Client: What chemical problem does this site on the SMI1/KNR4 family protein pose for a binder?

Consultant: It mixes aromatic and aliphatic side chains with serines and charged groups, across helices, strands and loops. A binder has to cover the nonpolar patches without leaving their polar neighbours cut off from water and unpaired. Every structure and outcome here is computed, and none is measured.

Client: The target sequence is: MSTAEHLAAIDLLRSREFPAEHGRSPCGVGGPGYHIAELLTSGDFWEDDGTQWEATSVQYDAERDGLTVLLTERWGAPQIFSLASAFERAQGDVYDDGGEAGDDGEAGAAEEIPEPWGSLSSSVPDLHLWRVDGRWIALGVSQWDKELPFQLLAVVTEIDPP

The starting minibinder, of 74 residues, is: RRPRSREEWVDFFVERFEKVGKRFPGNAPIYADMFLSPAEWLVRHLDDGSEDAEELLERLKERFEEVAERLEQQ

Predicted starting complex, target first:
Amino acid sequence: MSTAEHLAAIDLLRSREFPAEHGRSPCGVGGPGYHIAELLTSGDFWEDDGTQWEATSVQYDAERDGLTVLLTERWGAPQIFSLASAFERAQGDVYDDGGEAGDDGEAGAAEEIPEPWGSLSSSVPDLHLWRVDGRWIALGVSQWDKELPFQLLAVVTEIDPP
Amino acid sequence: RRPRSREEWVDFFVERFEKVGKRFPGNAPIYADMFLSPAEWLVRHLDDGSEDAEELLERLKERFEEVAERLEQQ
């Protein structure tokens, strides 16, 4: 799929109503207040010595960056948003220094990361993020496990990132 | 090691899903749908003689739902 086709897919995603319930869609996943499009999917890395993984990682970062260059012309420079901080808060170990305040450290607990950001944090290390027309738009490269494919993702959501 | 049987593929994906779902137990149903995407892609591109990808995917969905329900109740 070309960069122009990716841009068209993002524009289409921006025009769609959000689903009432969480579920799969023809282009990816969606739910109340969010859409996630799976723009590109790589092969797997089961019998890879690391060479194909590295080449594919570089390719997917370049695909994301190429889209970002074009979207910067439309929307300005993105924020580079790290999901790693959100992931660390989701681990919920705030009371580990011996304080008695912790019922369960609810303020730092995993349940405080709203979807789709909680789920994205499990596969996407960082995002290129824009605020456009009252919604968030993001690009990221996902991989759920080292043997599994990379995917290039586009996210459209009205839900504030953590 | 790459799974070599239908049962091994189901176990592989379920194990990976449960590992992720334990991080955010309240979000497990959403994780199930998001994680299913790479699983479906890989299952549809298997070159192991399996012709019944839809049956395998249905088993995965059933197992993911069972795991998600268990995680939500913790």

How do they fit together?

Consultant: The binder's opening loop and first helix lie against target W46, L148 and W144. Its second helix runs from target E115 and S119 across to T41 and P149.

Client: With that design as the current lead, should we expect S37E to improve it?

Consultant: No, expect a decline. Binder S37, in the second helix, hydrogen-bonds to target E38 and Q151. With glutamate there, no reliable bound arrangement emerges. A longer, negative side chain beside target E38 probably brings both crowding and repulsion.

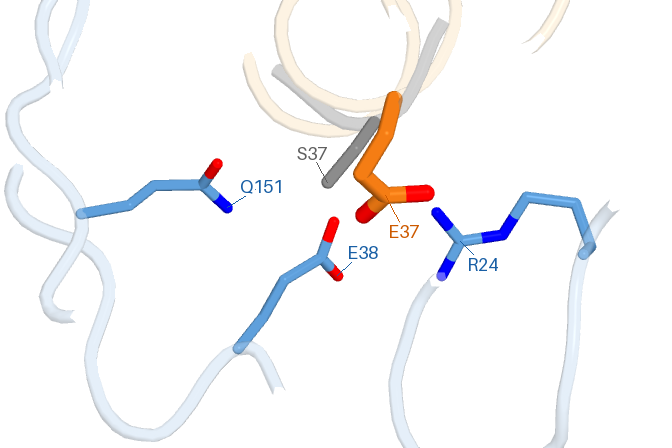
S37E beside target R24, E38 and Q151, with the old side chain gray, the new one orange and target residues blue. Here and below, any dashes link polar atoms that lie close in one sampled model; the text counts only contacts that most of the models share.

Client: What would you expect from R23K?

Consultant: Roughly unchanged binding, by prediction. The arginine, in the binder's first helix, only grazes target F87 and S122, while lysine rests against target Q91. The charge is kept, and there seems little to lose.

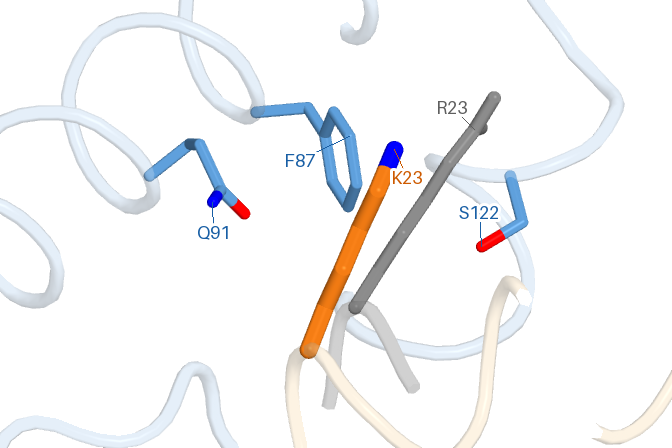
R23K near target F87, Q91 and S122.

Client: How does binding shift, if at all, with F12Y?

Consultant: It isn't predicted to shift. Either ring, on the binder's first helix, lies against target W46 and L148. Tyrosine adds a hydrogen bond to target D145, which may only repay the cost of taking those groups out of water.

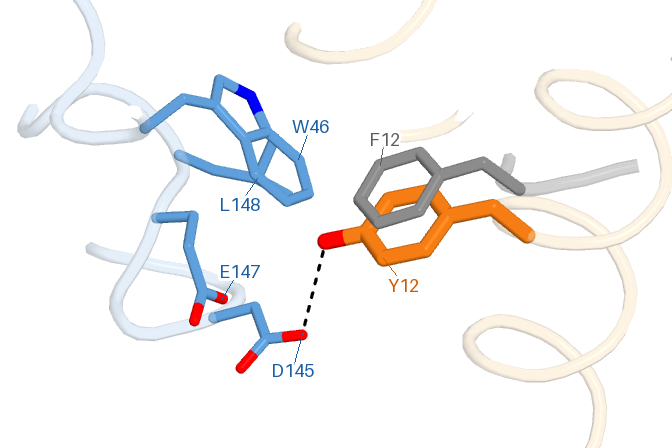
F12Y among target W46, D145, E147 and L148.

Client: Would M34L be a step backward?

Consultant: No, the prediction is more like standing still. Binder M34, in the second helix, meets target I36 and S119. Leucine keeps both and reaches target V29, so one medium nonpolar side chain apparently substitutes for another.

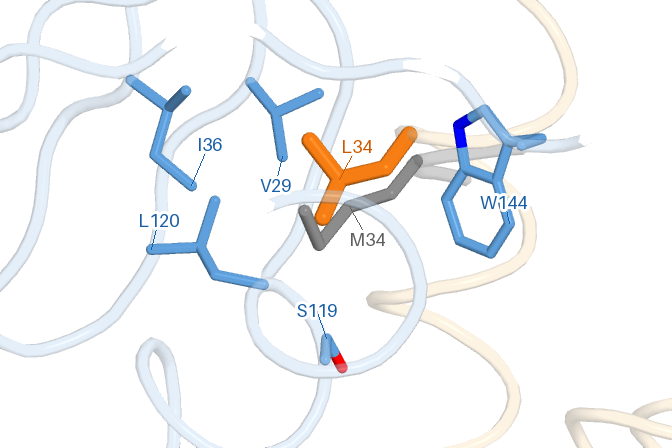
M34L with target V29, I36, S119, L120 and W144.

Client: Tell me whether D33W with M34Q leaves binding better or worse.

Consultant: Neither; predicted binding looks about equal. Binder D33 skims target H22, G23 and R24, whereas tryptophan lies against them. Glutamine at binder 34 gives up target I36, meets V29 and hydrogen-bonds to S119. The changes could each be neutral or could cancel.

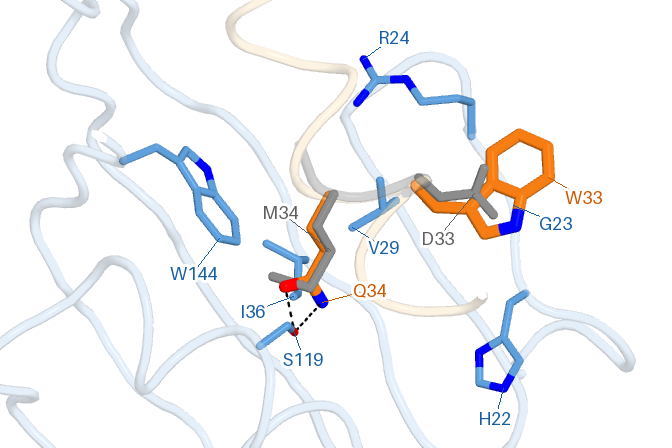
D33W and M34Q with target H22, G23, R24, V29, I36 and S119.

Client: Is the P3L version a better binder than the current lead?

Consultant: No, it is predicted to be poorer. Proline, in the binder's opening loop, sits against target W46, and the leucine variant has no dependable placement on the target. Proline's ring restricts the backbone, so it may hold this loop in shape.

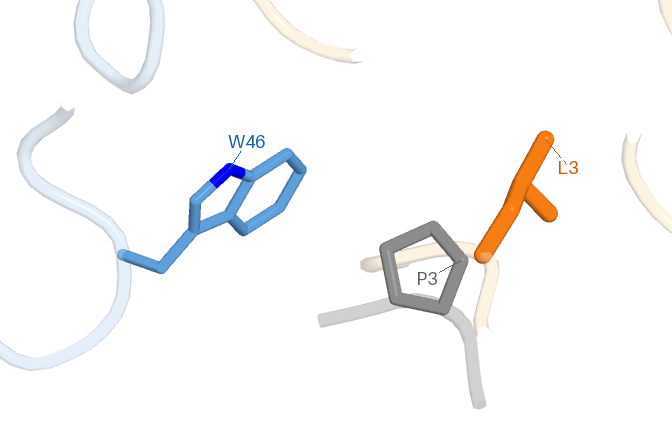
P3L near target W46, with the variant laid onto the earlier design's pose.

Client: If we introduce D33E, should the binder improve?

Consultant: No, expect no meaningful change. The longer glutamate reaches target G23, where aspartate only brushes the loop. It gains no salt bridge to target R24, so the same charge with more reach seems to offer little.

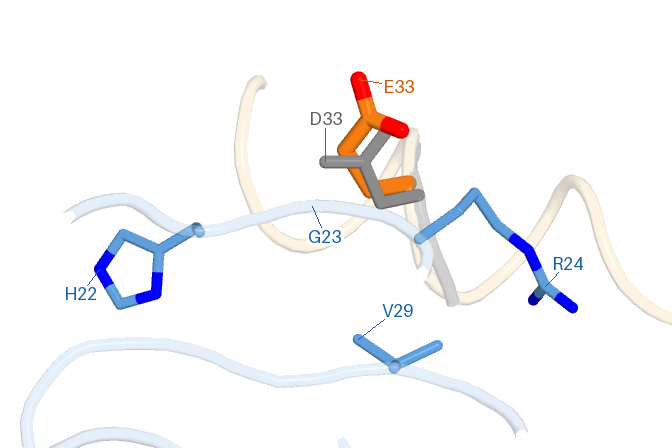
D33E beside target H22, G23, R24 and V29.

Client: What would you expect from R1E?

Consultant: Expect binding to stay about level. The binder's first residue hardly meets target W46 with either charge, and probably stays mostly in water. A hydrogen bond appears between binder D33 and the backbone of target G23, without evident benefit.

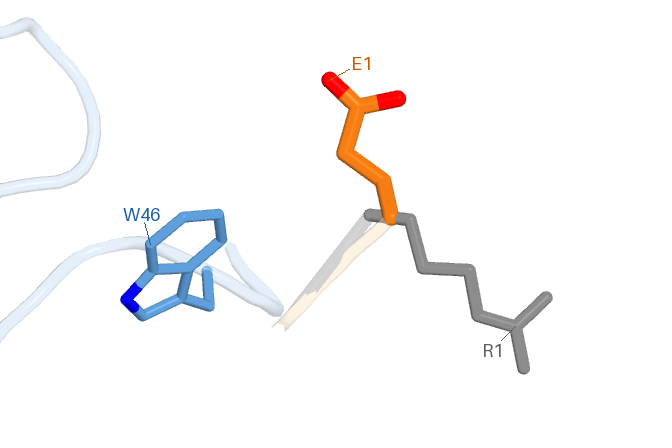
R1E near target W46.

Client: Which way does binding move with Y31I?

Consultant: Upward, in the prediction, so this becomes the current lead. Tyrosine, in the binder's second helix, lies on target G118 and S119 and hydrogen-bonds to the G118 backbone and S122. Isoleucine drops those bonds, keeps S119 and reaches target W144. Elsewhere, binder D33 settles against target R24, which loses its salt bridge to binder E40. A compact nonpolar fit beside the indole may be worth more than the lost polar contacts.

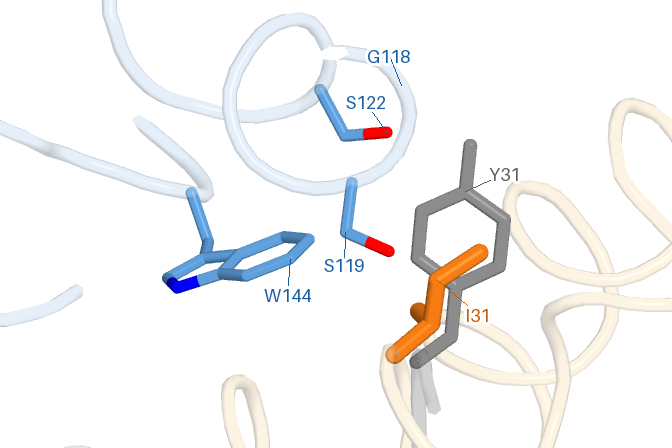
Y31I with target G118, S119, S122 and W144.

Client: Would P3M be a step backward?

Consultant: Yes, modelled binding worsens. Methionine finds no lasting hold on the target, and binder R4 meets target W46 instead. Binder R23 and N27 also lose contact surface with target Q91 and E115. As with leucine, a flexible replacement seems unable to do proline's job.

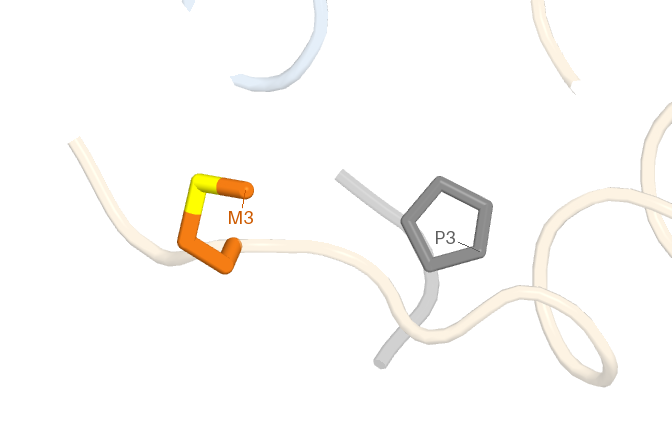
P3M, with the old binder laid onto the new pose and no target residue close enough to draw.

Client: Does D33L leave binding better or worse?

Consultant: Better, by prediction, and it is carried forward. In the current lead, binder D33 hydrogen-bonds to target H22 and touches R24. Leucine loses that bond, keeps a backbone hydrogen bond to R24, and covers target H22, G23, R24 and V29. A medium nonpolar side chain may suit this spot, since neither glutamate nor tryptophan reached V29. Those trials preceded Y31I, though, and tryptophan came with a second change.

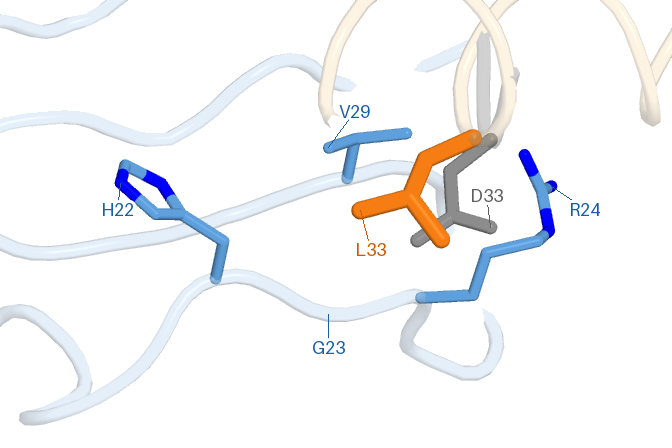
D33L against target H22, G23, R24 and V29.

Client: Is the version with V20K and F35T a better binder?

Consultant: No, it is predicted to be far poorer. Binder V20 and F35 both lean on target W144. Lysine keeps that contact and hydrogen-bonds to the backbone of target S122 and W144. Threonine keeps W144 but loses target L148, and binder M34 loses target I36. Putting a charge into this nonpolar patch and removing a ring could each be costly; the trial cannot separate them.

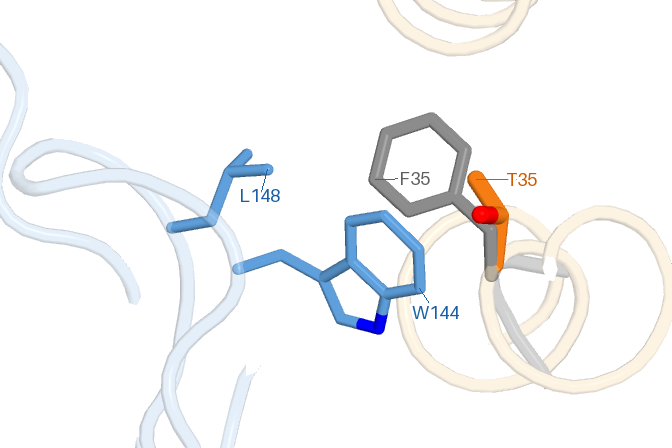
F35T beside target W144 and L148.

Client: Should we expect an improvement from L46R?

Consultant: No, expect a steep decline. Binder L46, in a loop, has no persistent contact with the target, yet the arginine variant yields no trustworthy complex. The contacts don't explain this. The leucine may support the binder's own fold.

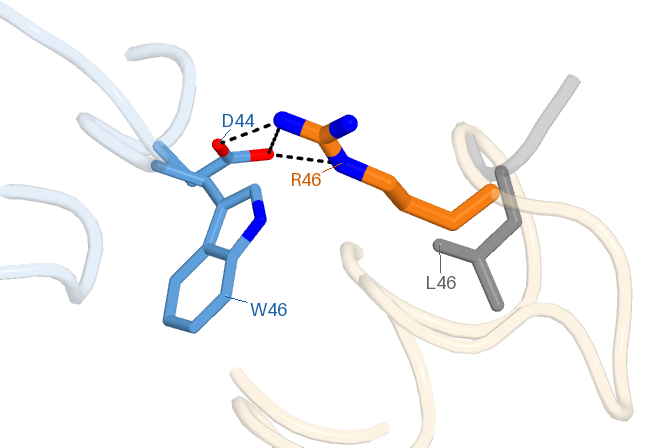
L46R with target D44 and W46.

Client: What would you expect from V20I?

Consultant: Stronger binding, probably, and this becomes the current lead. Valine and isoleucine both rest on target W144 from the binder's first helix. No new partner appears, so the contacts leave the reason open, but the extra carbon may fill the space beside the indole more snugly.

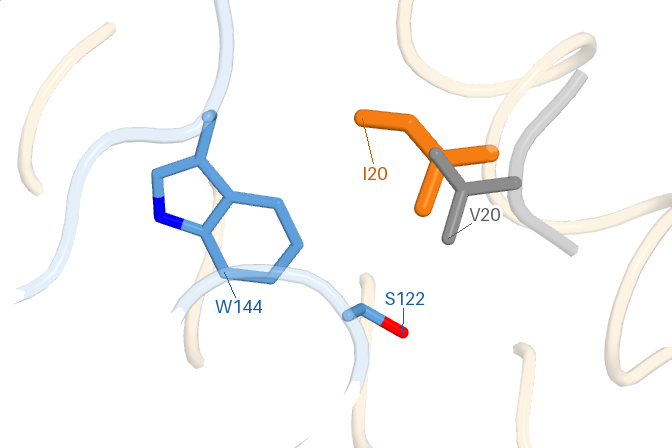
V20I near target S122 and W144.

Client: How does binding shift with F12Y and F24M together?

Consultant: The predicted shift is upward, and both changes stay. Binder Y12 again adds a hydrogen bond to target D145. In the loop after the first helix, methionine keeps phenylalanine's contact with target F87 and trades A90 for G118. Nearby, binder N27 gains a hydrogen bond to the backbone of target I113. A flexible side chain may let this loop settle closer. F12Y alone was neutral in an earlier design, but F24M is untested alone, so the gain belongs to the pair.

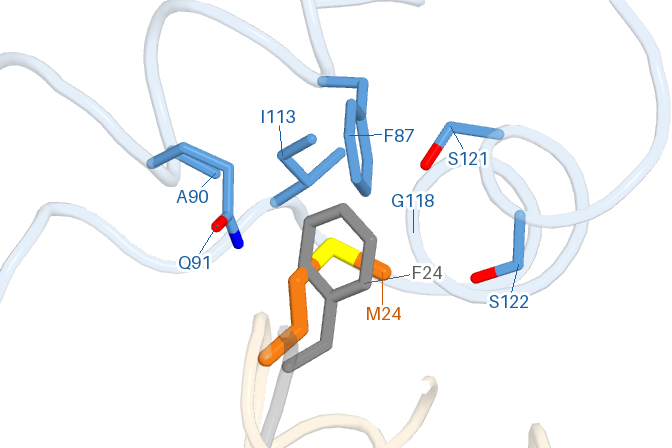
F24M among target F87, A90, I113 and G118.

Client: Would R23K be a step backward in the current lead?

Consultant: No, predicted binding holds steady. Binder R23 now lies against target F87 and makes a backbone hydrogen bond with Q91. Lysine keeps F87 without that bond, suggesting that either long, positive side chain serves.

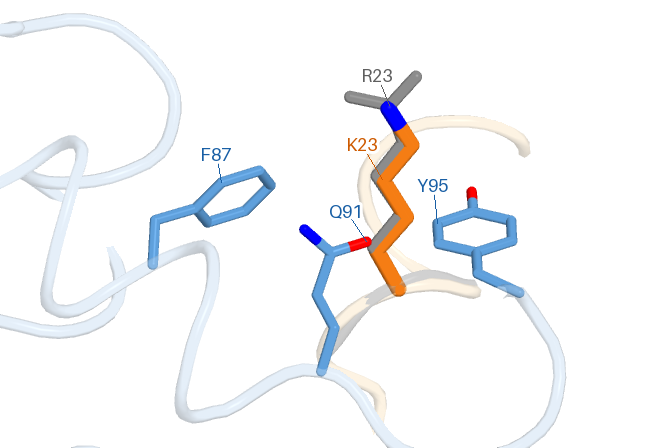
R23K with target F87, Q91 and Y95.

Client: Do I30V and M34R together leave binding better or worse?

Consultant: Neither; the predictions are about equal. Valine keeps binder I30's contacts with target H22, E115 and S119. Arginine at binder 34 retains target V29 and W144, loses I36 and L120, and hydrogen-bonds to S123, S142 and the S119 backbone. Those bonds may offset the lost nonpolar contact, though the changes aren't separated.

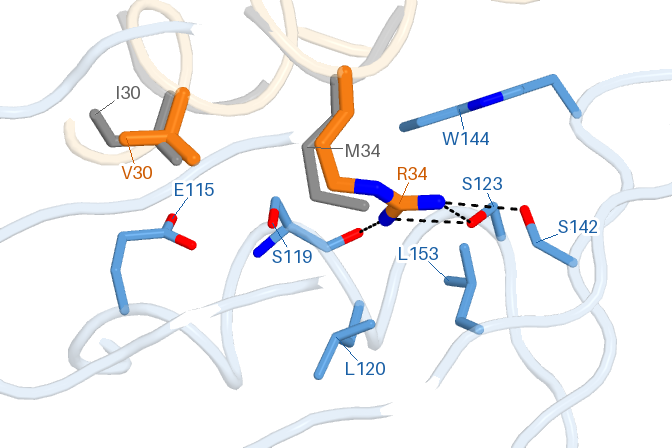
I30V and M34R with target E115, S119, L120, S123, S142 and W144.

Client: Is the version with M34R and S37N a better binder?

Consultant: No, it is expected to be poorer. Binder R34 makes the same exchange as before. Asparagine keeps serine's hydrogen bonds to target E38 and Q151 but also presses against E38, and neighbouring binder P38 loses target W144. Crowding at binder 37 would fit the S37E result too, although neither change here is tried alone.

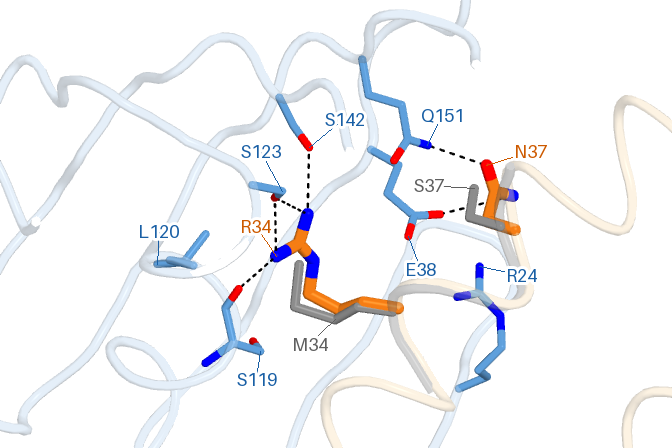
M34R and S37N with target E38, S119, S123, S142 and Q151.

Client: Which design is best overall?

Consultant: The one carrying F12Y, V20I, F24M, Y31I and D33L. It is predicted to bind far better than the start, and its modelled interface is well defined.

Its sequence is: RRPRSREEWVDYFVERFEKIGKRMPGNAPIIALMFLSPAEWLVRHLDDGSEDAEELLERLKERFEEVAERLEQQ

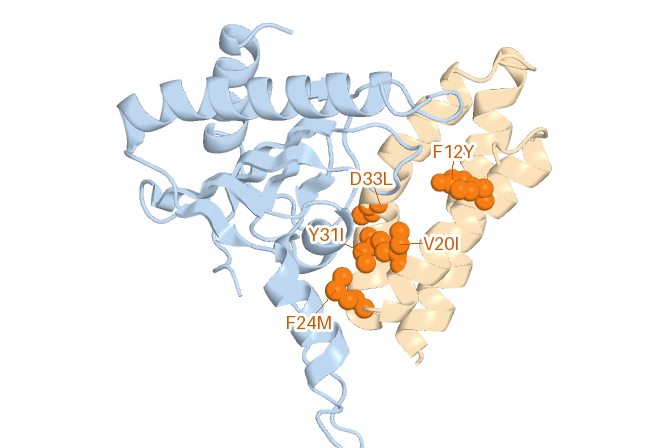
The final complex, with the target pale blue, the binder pale orange and side chains that differ from the start as orange spheres.

Client: So what does this target want from a binder?

Consultant: The predictions favor nonpolar cover around target W144 and L148: isoleucine at binder 20 and 31, with F35 retained. They favor leucine at binder 33, against target H22 through R24 and V29, and methionine at binder 24, beside target F87, when paired with Y12. Binder P3 and W9 and a ring at 12 cover target W46, while binder W41 covers target T41 through D44.

For polar contacts, the favored design keeps the small binder S37 bonded to target E38 and Q151, binder R16 paired with target D145, and binder N27 bonded to target E115. Binder positions 1, 23 and 34 appear tolerant of the changes tried, with position 34 able to make either nonpolar contacts or hydrogen bonds.

The predictions argue against replacing binder P3, enlarging S37, putting arginine at binder 46, or combining V20K with F35T. Extra hydrogen bonds do not reliably help here, and close nonpolar fit appears to matter more.